Designing an antibody against coiled-coil-helix-coiled-coil-helix domain-containing protein 7

The target is coiled-coil-helix-coiled-coil-helix domain-containing protein 7 from Neoptera, or possibly one domain of it. The site is almost entirely helical and mixes aromatic, polar and charged side chains. All structures and binding outcomes described here are computed rather than measured.

Target sequence: MAKLSNPNAARLNPCLKEQEQSYECLNKNGFDHEKCEKYFDNYNTCKKFWGQVSRNRRSKGIQPYLPDVEEREKIKAEYFKNVMDN

Starting antibody Fv: VH: QVQLVQSGAEVKKPGASVKVSCKASGYTSTKYSMHWVRQAPGQGLEWMGETLTGLGLTTYNEKFKGKATMTRDTSTSTAYMELSSLRSEDTAVYYCTISPDYNDYLDYWGQGTLVTVSS VL: DIVMTQTPLSLSVTPGQPASISCRSSQSLRDFFGRLLLEWYLQKPGQSPKLLIYKGSNRASGVPDRFSGSGSGTGFTLKISRVEAEDVGVYYCFQHFDDPPTFGGGTKLEIK

Numbering runs sequentially along each chain. Antibody residues are marked heavy-chain or light-chain, and all others belong to the target. The starting design serves as the current lead until a variant outperforms it.

Round 1 tests heavy-chain D104→S in CDR-H3, where the aspartate forms a salt bridge with target K48. Predicted binding is essentially unchanged, and the lead keeps its aspartate. The serine hydrogen-bonds to K48, while heavy-chain L55 and L57 gain packing against Y79 and F49, respectively. These contacts may offset the lost charge pair.

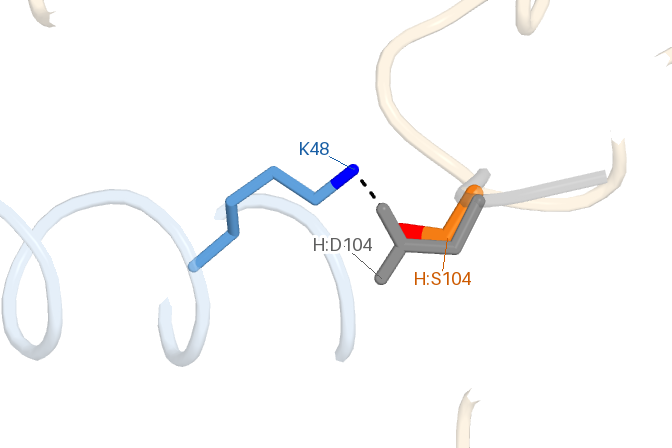
Heavy-chain D104→S beside target K48, with the old side chain in gray, the new one in orange and the target in blue. The close-ups each come from a single predicted structure, whose polar contacts are dashed; a bond that most other predictions lack is treated as absent in the text.

Round 2 makes light-chain R35→N in CDR-L1. The arginine lies against target F40 and hydrogen-bonds to N44. The substitution is predicted to be harmful and is dropped. The variant cannot be placed reliably, so we can only suspect that asparagine is too short to do both jobs.

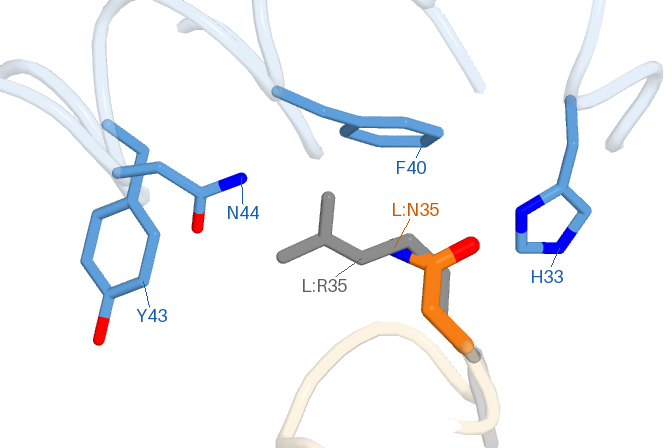
Light-chain R35→N with target H33, F40, Y43 and N44.

In round 3, light-chain F32→W enlarges a CDR-L1 ring that rests on target Q19 and Y23. It is predicted to be tolerated, without displacing the lead. Tryptophan keeps both contacts and adds Y43, so there seems to be room for a larger ring but little reward.

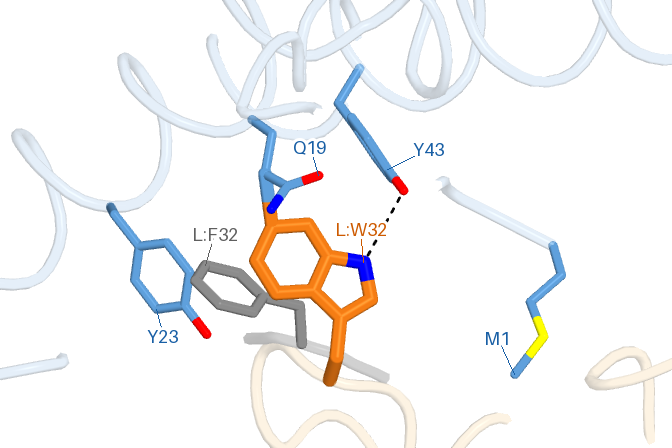
Light-chain F32→W with target Q19, Y23 and Y43.

Round 4 combines heavy-chain D101→L/Y102→S in CDR-H3. The aspartate has no stable target partner, and the tyrosine leans on K48. Predicted binding is improved, and this design becomes the current lead. The antibody shifts on the target: the leucine meets Y79, while the serine sits against D41 and makes backbone hydrogen bonds with N44 and T45. Heavy-chain L55 also replaces heavy-chain L57 against Y79. The loop may fit the helical surface better, but neither substitution can be credited alone.

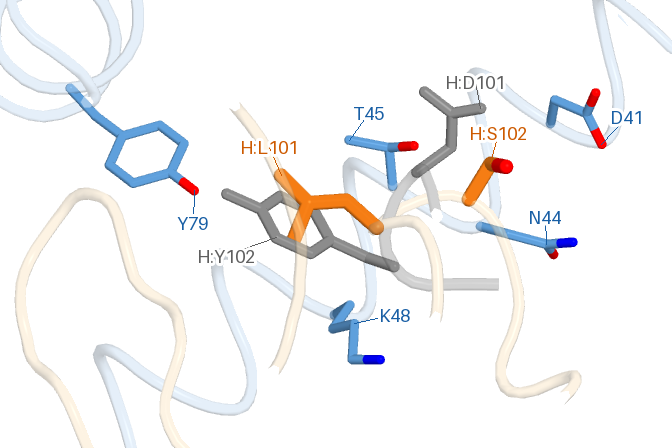
Heavy-chain D101→L/Y102→S, with the old binder laid onto the new pose, near target D41, N44, T45, K48 and Y79.

Round 5 tries light-chain F33→L. This CDR-L1 ring nestles among target S22, L26, F40 and Y43, and the residue makes a backbone hydrogen bond with target H33. The change is predicted to impair binding and is not kept. Leucine preserves the other contacts but loses L26 and Y43, suggesting that it underfills this largely hydrophobic patch.

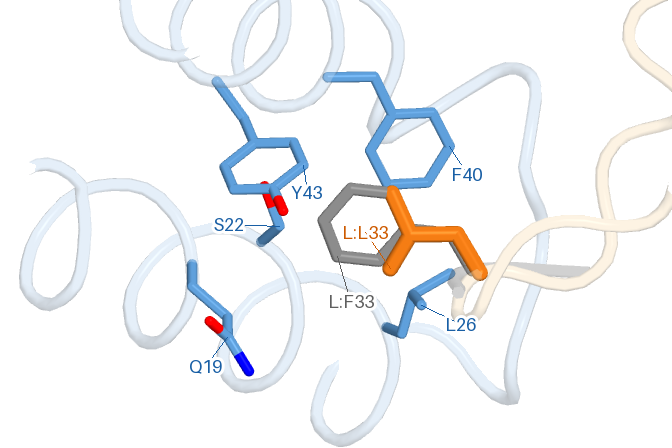
Light-chain F33→L among target S22, L26, F40 and Y43.

Round 6 makes light-chain R35→K, replacing the arginine that contacts target F40 and N44. It is predicted to be severely damaging, and arginine stays. No dependable structure emerges to explain why. Since asparagine and lysine both fall short, the flat, hydrogen-bonding guanidinium group probably supplies something that polarity or charge alone cannot.

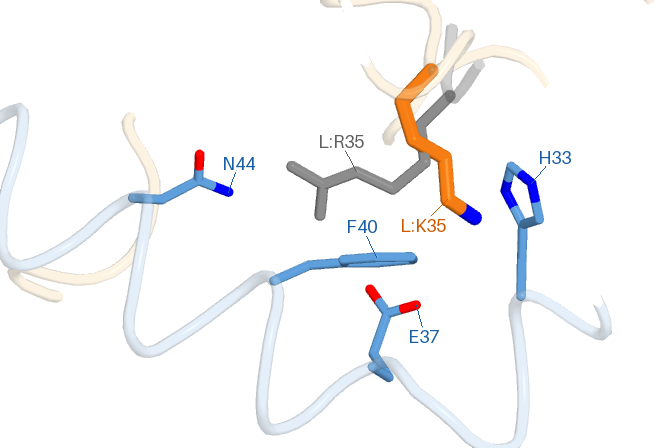
Light-chain R35→K with target H33, E37, F40 and N44.

Round 7 turns to CDR-H1 with heavy-chain S33→T, where the serine hydrogen-bonds to target K48. The substitution is predicted to be harmless but offers no clear gain, so the lead stands. Threonine packs against K48 instead, and heavy-chain E50 gains a hydrogen bond to Q52, apparently an even trade.

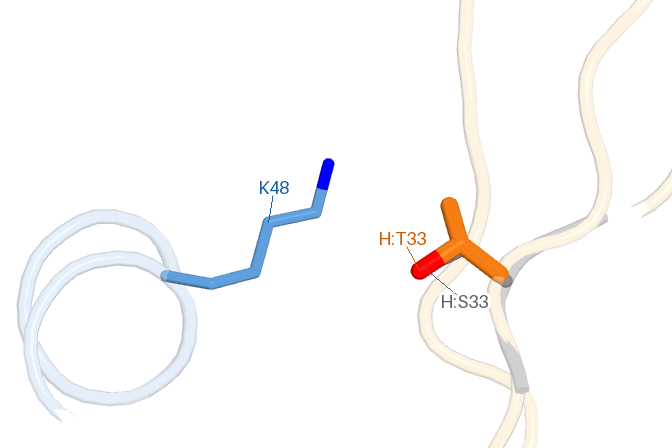
Heavy-chain S33→T beside target K48.

In round 8, light-chain F33→Q replaces the ring that touches target S22, L26, F40 and Y43. Predicted binding is reduced, and phenylalanine is retained. The glutamine's position is uncertain, but together with the leucine result, this points to a preference for a broad aromatic side chain.

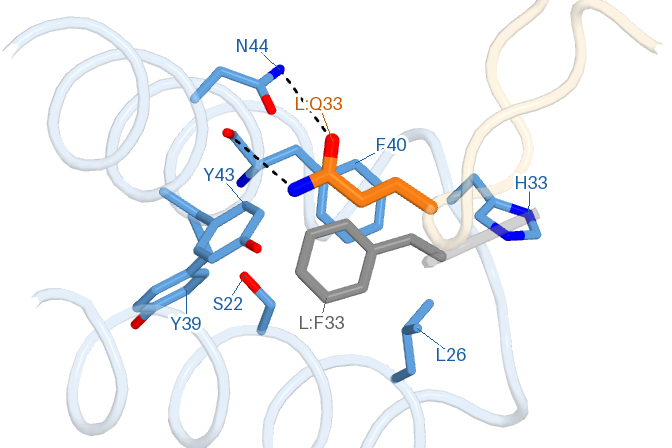
Light-chain F33→Q among target S22, L26, F40 and Y43.

Round 9 pairs heavy-chain G54→A/light-chain F32→D. The glycine, in CDR-H2, only grazes target Y79 and V83. The phenylalanine rests on Q19 and Y23, with a backbone hydrogen bond to the latter. Predicted binding is about the same, and neither substitution is carried forward. Alanine packs against Y79 and makes a backbone hydrogen bond with N82, while aspartate hydrogen-bonds to Y43. Among other rearrangements, heavy-chain T59 loses its hydrogen bonds to Q52 and R55. Gains and losses may cancel, so we cannot call either change neutral by itself.

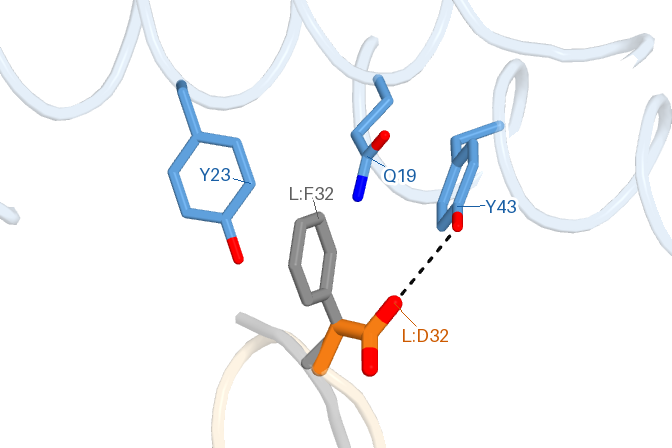
Light-chain F32→D with target Q19, Y23 and Y43.

Round 10 tests heavy-chain S99→L, at a CDR-H3 serine that just brushes target K48. This is predicted to be damaging and is discarded. The model gives no trustworthy contacts, though a bulkier side chain might crowd the residues gathered around K48.

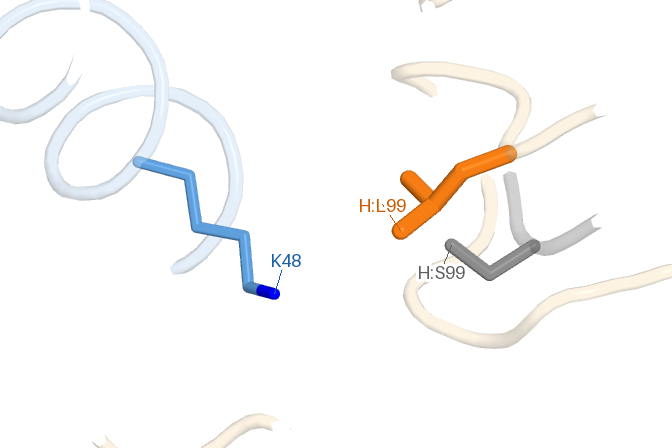
Heavy-chain S99→L beside target K48.

Round 11 makes light-chain D99→Y in CDR-L3, where the aspartate forms a salt bridge with target R55. It is predicted to be advantageous and enters the current lead. Tyrosine both hydrogen-bonds to R55 and lies against it. Arginine offers a broad surface as well as a charge, and covering that surface may be worth more here than the salt bridge.

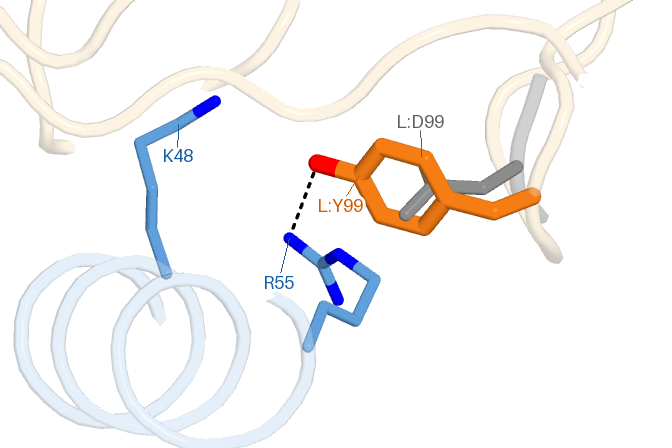
Light-chain D99→Y with target K48 and R55.

Round 12 follows with light-chain Y99→L, replacing the tyrosine that now engages target R55. Predicted binding is reduced, so tyrosine remains. Leucine still touches R55 but cannot hydrogen-bond through its side chain. Nonpolar bulk alone seems insufficient, although this comparison does not separate the value of the hydroxyl from that of the ring.

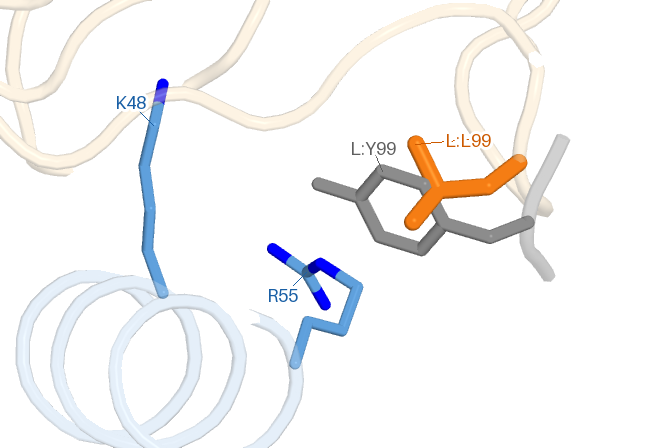
Light-chain Y99→L with target K48 and R55.

In round 13, light-chain L37→R changes a CDR-L1 residue with no lasting target contact. The substitution is predicted to be helpful and is carried forward. The new arginine hydrogen-bonds to N44, while light-chain R35 gives up that bond and forms a salt bridge with E37. Farther off, heavy-chain T30 meets N86 and heavy-chain G54 makes a backbone hydrogen bond with N82. The benefit plausibly comes from the two arginines sharing this polar, acidic stretch.

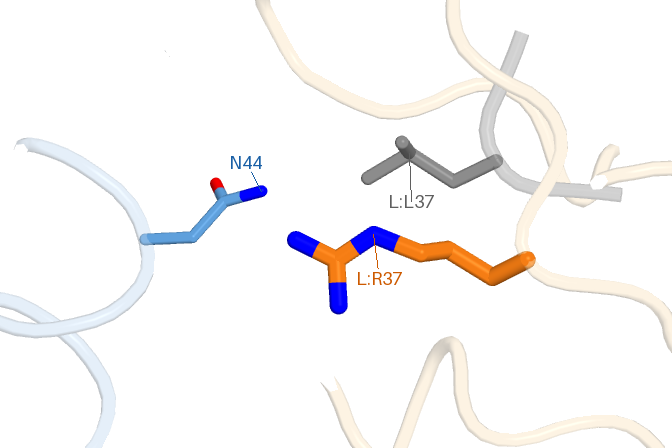
Light-chain L37→R beside target N44.

Round 14 combines heavy-chain L57→P/S102→F. The leucine, in CDR-H2, lies against target V53 and N56, and the serine touches D41 and makes a backbone hydrogen bond with T45. The pair is predicted to impair binding greatly and is set aside. No reliable arrangement is found. Proline could distort the backbone, or phenylalanine could crowd the helix, but their effects cannot be separated.

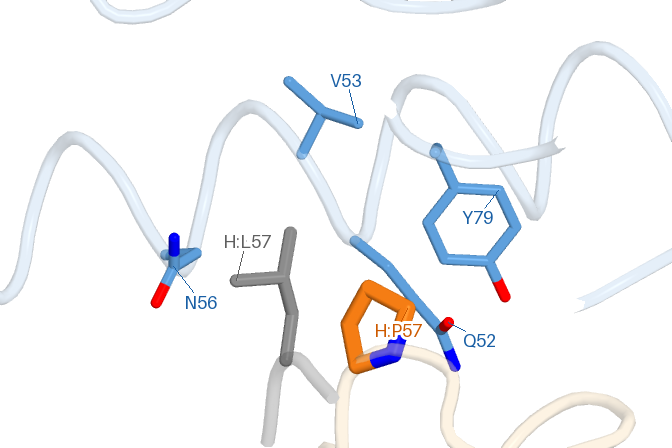
Heavy-chain L57→P with target Q52, V53, N56 and Y79.

Round 15 tries heavy-chain E50→D in CDR-H2. The glutamate has a salt bridge with target K48 and a backbone hydrogen bond with Q52. The change is predicted to improve binding and joins the lead. Aspartate keeps both interactions and adds a hydrogen bond to Q52. Meanwhile K48 gains a hydrogen bond with light-chain Y99 and loses its packing with heavy-chain L101. The shorter acid probably suits the spacing of this polar network.

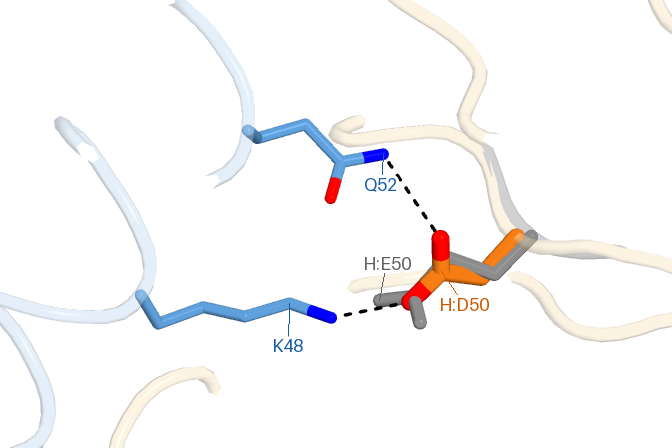
Heavy-chain E50→D with target K48 and Q52.

The best design overall carries heavy-chain E50→D/D101→L/Y102→S and light-chain L37→R/D99→Y. Its predicted binding is greatly improved over the start, and its interface is modelled with confidence.

Final design: VH: QVQLVQSGAEVKKPGASVKVSCKASGYTSTKYSMHWVRQAPGQGLEWMGDTLTGLGLTTYNEKFKGKATMTRDTSTSTAYMELSSLRSEDTAVYYCTISPLSNDYLDYWGQGTLVTVSS VL: DIVMTQTPLSLSVTPGQPASISCRSSQSLRDFFGRLRLEWYLQKPGQSPKLLIYKGSNRASGVPDRFSGSGSGTGFTLKISRVEAEDVGVYYCFQHFDYPPTFGGGTKLEIK

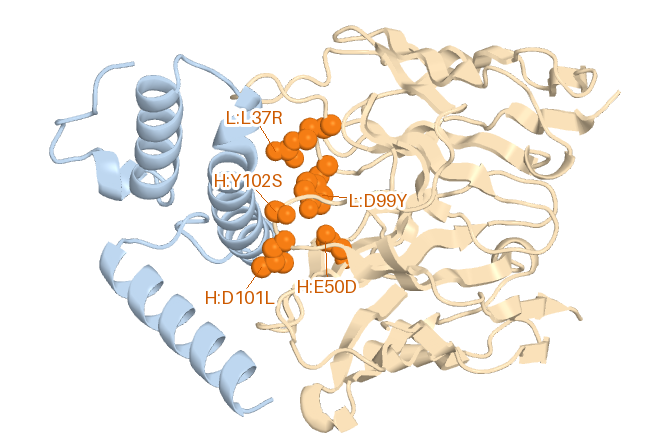
The final complex, with the target in pale blue, the binder in pale orange and side chains that differ from the start as orange spheres.

Against this target, the predictions favor an aromatic ring at light-chain 33 for the patch around L26, F40 and Y43, while light-chain 32 is more permissive. They favor arginines at light-chain 35 and 37 to cover E37, D41 and N44, a short acid at heavy-chain 50 for K48 and Q52, and tyrosine at light-chain 99 for R55. Leucine and serine are favored as a pair at heavy-chain 101 and 102, and heavy-chain L52, L55 and L57 supply modelled packing across F49, V53 and Y79.

The predictions argue against leucine or glutamine at light-chain 33, asparagine or lysine at light-chain 35, leucine at position 99 of either chain, and heavy-chain L57→P/S102→F in combination. They suggest that a side chain's length, shape and hydrogen bonding deserve as much attention here as its charge.